The target is a glyoxalase family protein from Lactobacillaceae.

Target sequence: MLIIDCVVKDAIKVYQTYATVFETRLIESSKNLPNLSFNEVIFEIEDMQFHLFDANPQMGWQVPDPNAVQSMWFNIVVNDAHALFERAISAGFEVVVPLMKDEELGIWNSVVKDPFNYSWVIEQNIHEVDFSTRRQILNKRIQKLK

Starting minibinder: GYFSDKKDVLKLYEKAKNLSSDDFEKFIEEIRKYPPPFFFAFLFAIPDGDDDEEIIKKFAKILEKILKYKEKR

Every structure and binding change we discuss is a computational prediction, not an experimental observation.

## Trial 1: Three loop positions

Y2K, F3Y and P47E leave the binder's predicted hold tighter than at the start, and this becomes our incumbent. The binder's F3 only grazes target V95 and V96, whereas tyrosine settles against V96 and K113. Binder positions 2 and 47 remain marginal contacts. Tyrosine's ring and polar tip plausibly suit this mixed surface, but we cannot credit it alone.

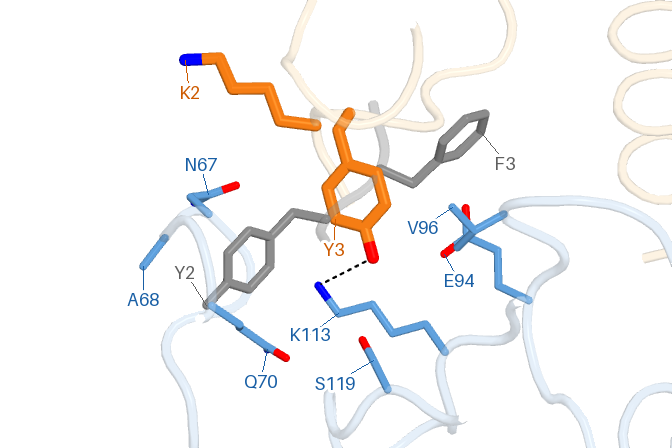
F3Y and Y2K near target N67, V96 and K113, with old side chains gray, new ones orange and target residues blue. Here and below, any dashes link polar atoms that lie close in one sampled model; the text counts only contacts that most of the models share.

## Trial 2: Moving a glycine

With P35G and G49A, the complex is likely far looser than with the incumbent, and no reliable binding mode emerges. Neither loop residue has a steady target contact beforehand, so contacts don't explain this. Altered backbone flexibility might.

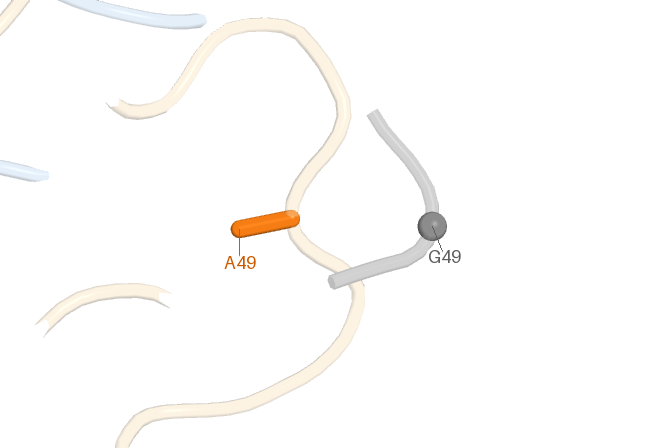
G49A, with the variant laid onto the earlier design's pose.

## Trial 3: Two charge reversals

It would seem that K26E and K65E leave predicted affinity lower. Binder position 26 stays off the target, and position 65 lies against target P98 with either charge. Elsewhere, the binder gains packing on target W73 and loses some on K113 and K144, giving no clear cause.

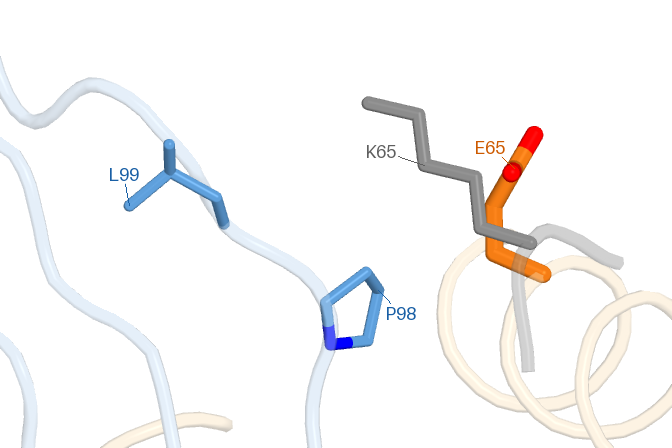
K65E beside target P98 and L99.

## Trial 4: Reshaping the helical contacts

I28L, F42W, K65L and Y69V leave the modelled hold much looser, with no dependable pose. In the incumbent, I28 and F42 meet target L145, K65 meets target P98, and Y69 covers target F85, I89 and V95. Valine may be too short for that patch, or tryptophan too bulky for its place.

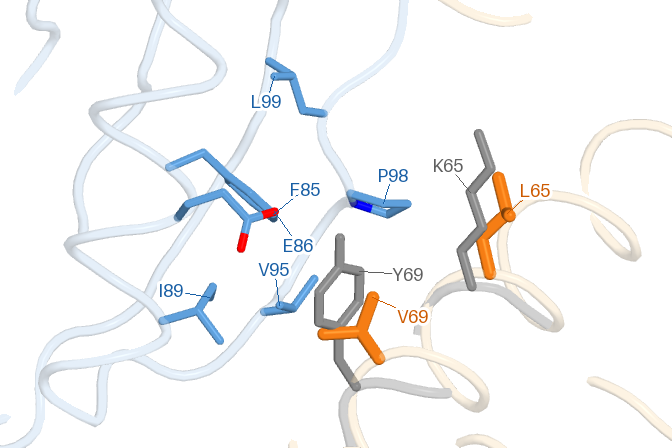
Y69V and K65L with target F85, I89, V95 and P98.

## Trial 5: Removing charges

The binder bearing R32G, D48N, D52F and I62L is predicted to form a far looser complex, of uncertain geometry. Beforehand, binder R32 hydrogen-bonds to the target's L145 backbone, and binder D52 forms a salt bridge with target K144. Glycine and phenylalanine can do neither job. However, binder D48 and I62 also make contacts, with target E104 and with P98 and M100 respectively, so the blame stays open.

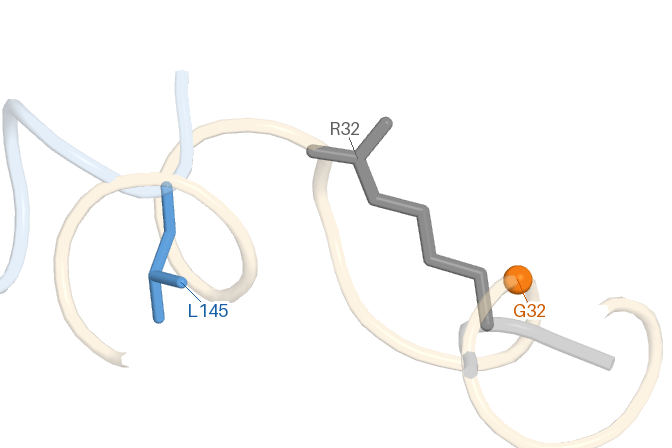
R32G near target L145, with the variant laid onto the earlier design's pose.

## Trial 6: Along one loop

I46V and G49A appear to lower computed affinity, and the binder cannot be placed with confidence. The incumbent's I46 nestles against target R141, K144 and L145, and its backbone bonds to R141. Valine offers less packing surface, but G49A recurs here and could be responsible.

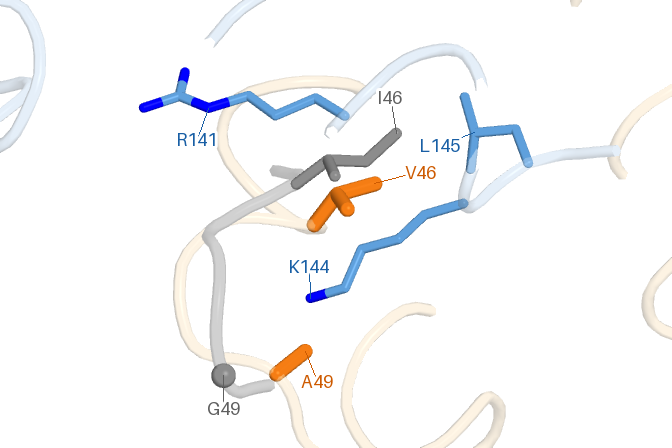
I46V and G49A with target R141, K144 and L145.

## Trial 7: Small changes in two helices

I31L and A41G leave the predicted hold about as it was, so the incumbent stays. Binder position 31 has no steady target contact, and position 41 skims target V97 either way, with glycine also brushing M100. The alanine's methyl group looks dispensable.

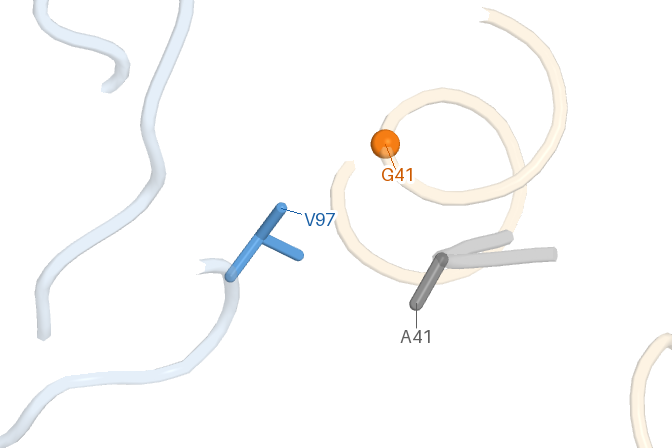
A41G beside target V97.

## Trial 8: Four interface residues

With F39L, L43K, D52H and Y69F, the complex is expected to be much looser, and no convincing pose appears. The incumbent's F39 and L43 both touch target L145, with L43 also reaching target R141 and I142. Lysine would bring positive charge beside an arginine and greasy side chains, while histidine probably weakens the pairing with target K144. Y69F removes a hydroxyl near target F85. We cannot separate these effects.

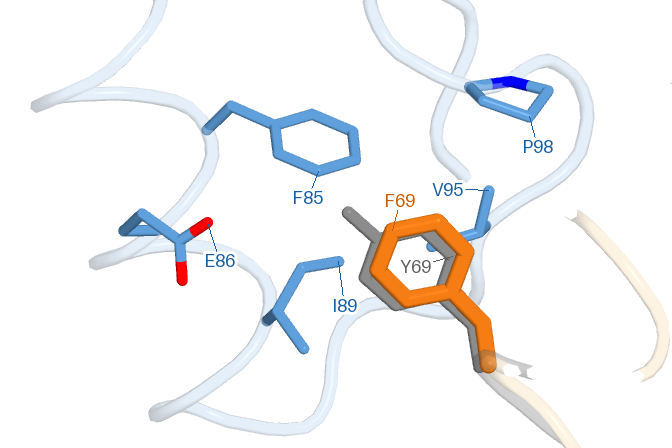
Y69F with target F85, I89 and V95.

## Trial 9: First helix and a distant loop

It would seem that K6D and G49A leave predicted affinity far lower, without a trustworthy pose. Neither original residue steadily touches the target. G49A has now accompanied three losses, so perhaps this binder loop needs a backbone shape that glycine adopts more easily.

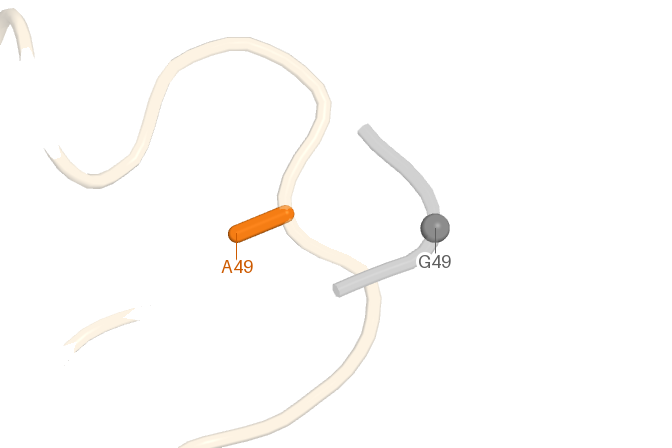
G49A, shown with the variant superimposed on the earlier design's pose.

## Trial 10: Serines and aspartates

S4I, D5T, S21A and D48E loosen the computed hold greatly, leaving the binder's placement unresolved. Beforehand, binder S4 grazes target E94, while binder D5 and S21 lack steady contacts. Binder D48 bonds through its backbone to target E104, despite their like charges. A longer acid might worsen that repulsion, though this is conjecture.

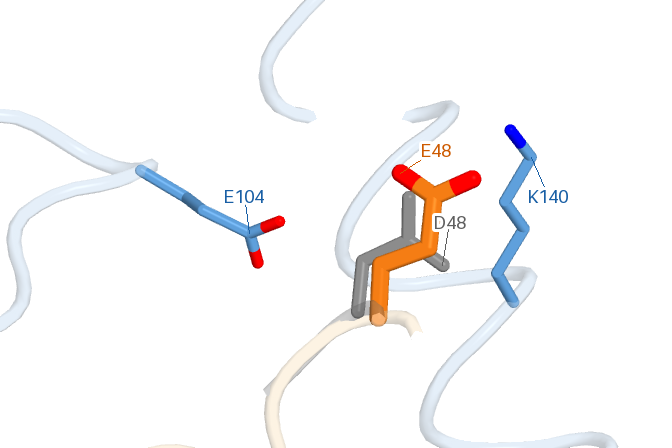
D48E near target E104 and K140.

## Trial 11: Smaller side chains

The complex formed with P35G, P36G, A41G and F44S is likely tighter, according to the prediction, and we carry all four mutations forward. Binder F44 rests on target V97, M100 and N109; serine instead hydrogen-bonds to target D102, a natural partner for a hydroxyl. The new glycines touch the target lightly at most, but binder P37 now packs against target W73, and binder F38 against target V96. Perhaps a more flexible, less bulky segment seats better.

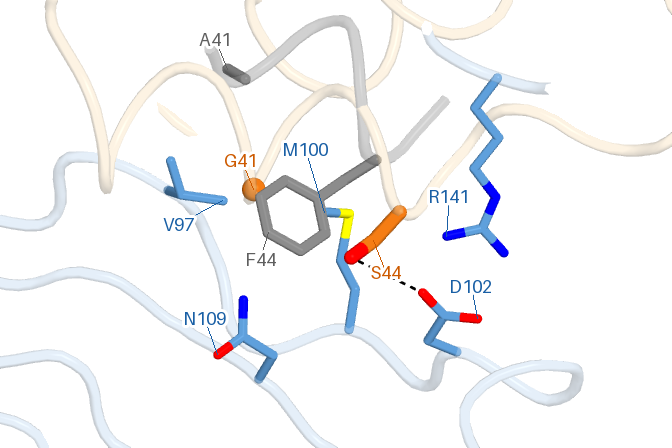
F44S and A41G with target V97, M100, D102 and N109.

## Trial 12: Two lysines

K11R and K65E seem to leave modelled affinity about where it was, and neither is kept. Binder position 11 stays clear of the target, while position 65 still leans on target P98. That contact probably uses the side chain's carbon stem, which lysine and glutamate both provide.

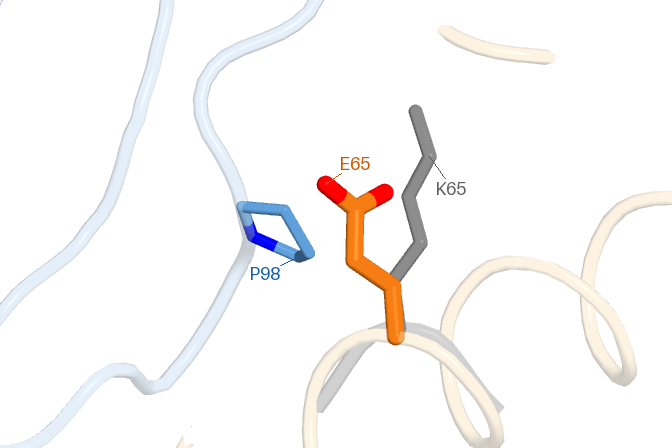
K65E beside target P98.

## Trial 13: Near the amino terminus

S4P and K7E leave the predicted hold far tighter, giving us a new incumbent. Neither new residue steadily touches the target, and binder position 4 gives up its faint contact with target E94. Yet binder Y3 gains packing and a hydrogen bond with target S119. The benefit may be indirect: proline could brace the terminus, and glutamate could stabilize the start of the first helix.

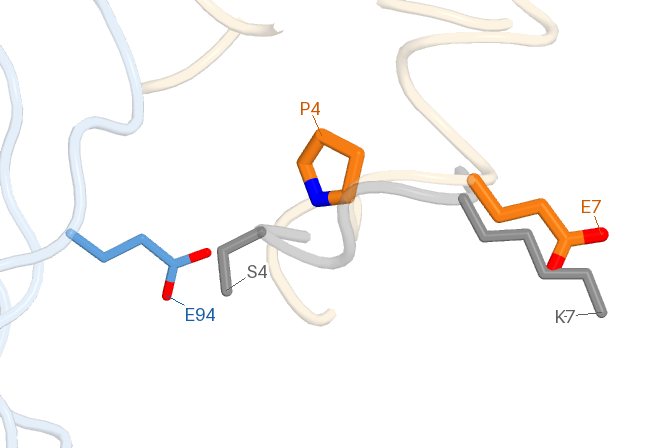
S4P and K7E with target E94.

## Trial 14: A charge and a ring

With K6D and F42L, the complex is expected to be tighter, and both mutations join the incumbent. Local contacts don't explain it: binder D6 now approaches the like-charged target E94, and position 42 loses its light touch on target V97. The gain may lie elsewhere, since binder G1 forms a backbone hydrogen bond with target Q70, and binder I66 regains packing on target V96.

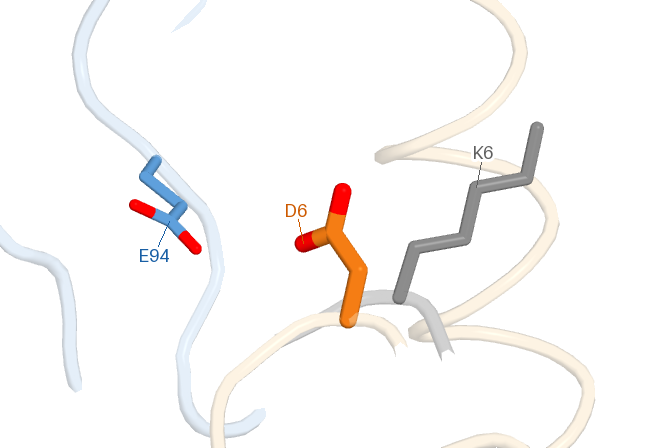
K6D near target E94.

## Trial 15: Third helix and the tail

It would seem that F38A and R73N leave computed affinity much lower. Binder F38 lies across target V96 and V97, which alanine scarcely reaches. Binder R73 has only a glancing contact with target E94 to lose. Uncovering the hydrophobic valines is therefore the likelier cause, although it is not isolated.

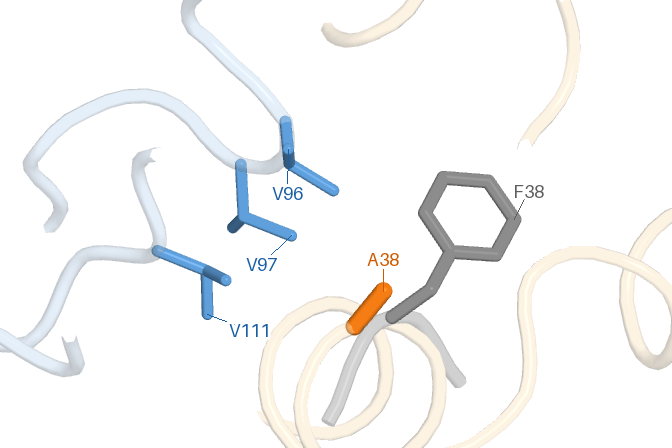
F38A with target V96, V97 and V111.

## Trial 16: The fourth helix

I62V and K65E leave the modelled hold essentially unchanged, so we keep the incumbent. Binder position 62 still meets target P98 and M100, and position 65 still meets P98. This patch seems to accept a slightly smaller hydrophobic partner.

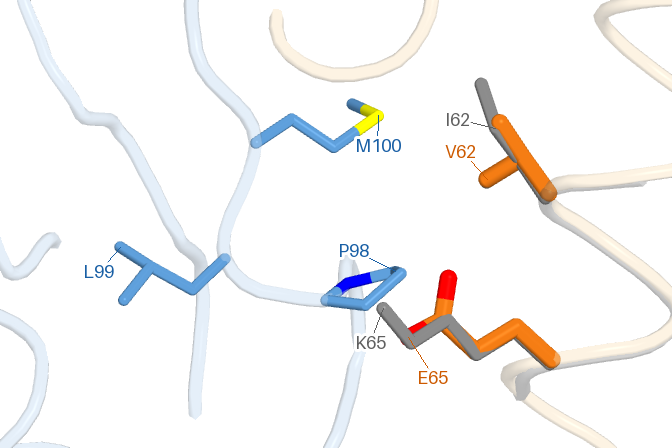
I62V and K65E with target P98, L99 and M100.

## Trial 17: Hydrophobic loop residues

The binder bearing P37L and I46V is predicted to bind much like the incumbent, which stays. Leucine covers target W73, V111 and V121, as proline does. Valine keeps target R141 but lets go of K144 and L145, while binder L43 picks up L145, possibly compensating. This tolerance adds to our suspicion of G49A in trial 6.

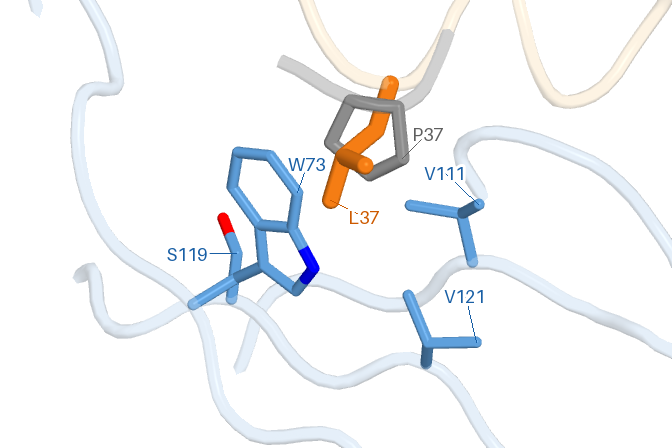
P37L with target W73, V111 and V121.

## Trial 18: An amide and a hydroxyl

K2N and Y69F appear to leave predicted affinity about level, and neither is adopted. Asparagine retains packing on target N67 and adds hydrogen bonds to target Q70 and the P66 backbone, but binder G1 loses its bond to Q70, perhaps an even trade. Phenylalanine sits on target F85 and V95 as tyrosine does, suggesting that the ring suffices.

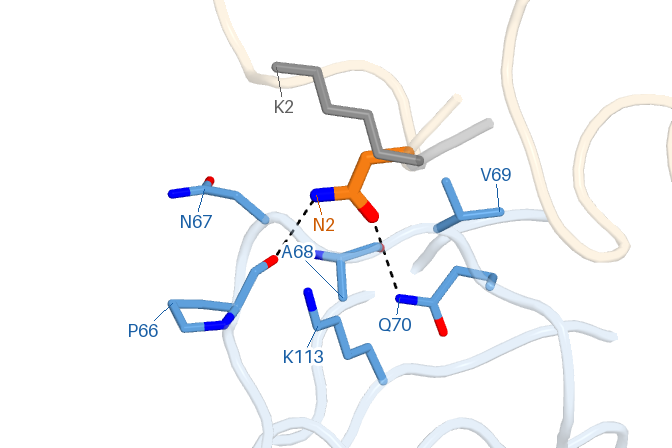
K2N with target P66, N67 and Q70.

## Trial 19: Scattered positions

E25I, G35D, G49A and K70S leave the computed hold far looser, and the incumbent stands. Binder position 25 still grazes target K146, while position 35 slips off target Q70. Serine forfeits the salt bridge from binder K70 to target E94, and binder P37 loses target V121. Binder A49 gains a backbone bond to target K144, yet the lost contacts or a strained loop may outweigh it.

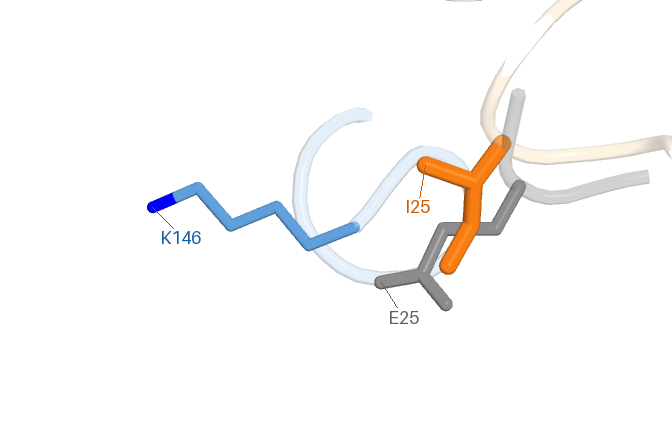
E25I beside target K146.

## What this target wants

The best design is the one from trial 14, predicted to bind far better than the start. It carries Y2K, F3Y, S4P, K6D, K7E, P35G, P36G, A41G, F42L, F44S and P47E.

Final sequence: GKYPDDEDVLKLYEKAKNLSSDDFEKFIEEIRKYGGPFFFGLLSAIEDGDDDEEIIKKFAKILEKILKYKEKR

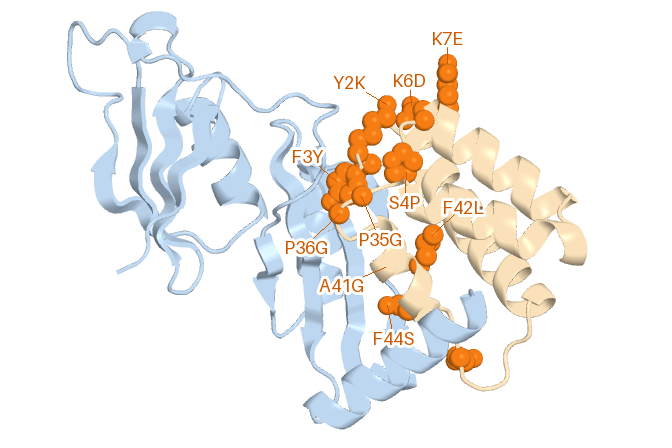
The final complex, with the target pale blue, the binder pale orange and side chains that differ from the start as orange spheres.

The predictions favor hydrophobic cover for the target's strands and neighboring surfaces. That means an aromatic ring at binder position 38 over target V96 and V97, and tyrosine or phenylalanine at 69 against target F85 and V95. Proline or leucine serves at binder position 37 against target W73, as does isoleucine or valine at 62 against target P98 and M100. Around target L145, they favor a nonpolar cluster, supplied by binder F24, I28, F39, I46 and I55.

Among polar contacts, the favored design pairs binder Y3 with target S119, binder S44 with target D102, and binder K70 with target E94. Binder P4, E7, G35 and G36 may help position the contacting residues, although each arrives with other mutations.

The predictions disfavor combinations that shrink binder position 38 or 69 to a small aliphatic residue, put lysine at 43, or remove the charge at 70. They also favor keeping binder G49: although its mutation is never tested alone, every variant with alanine there fares worse.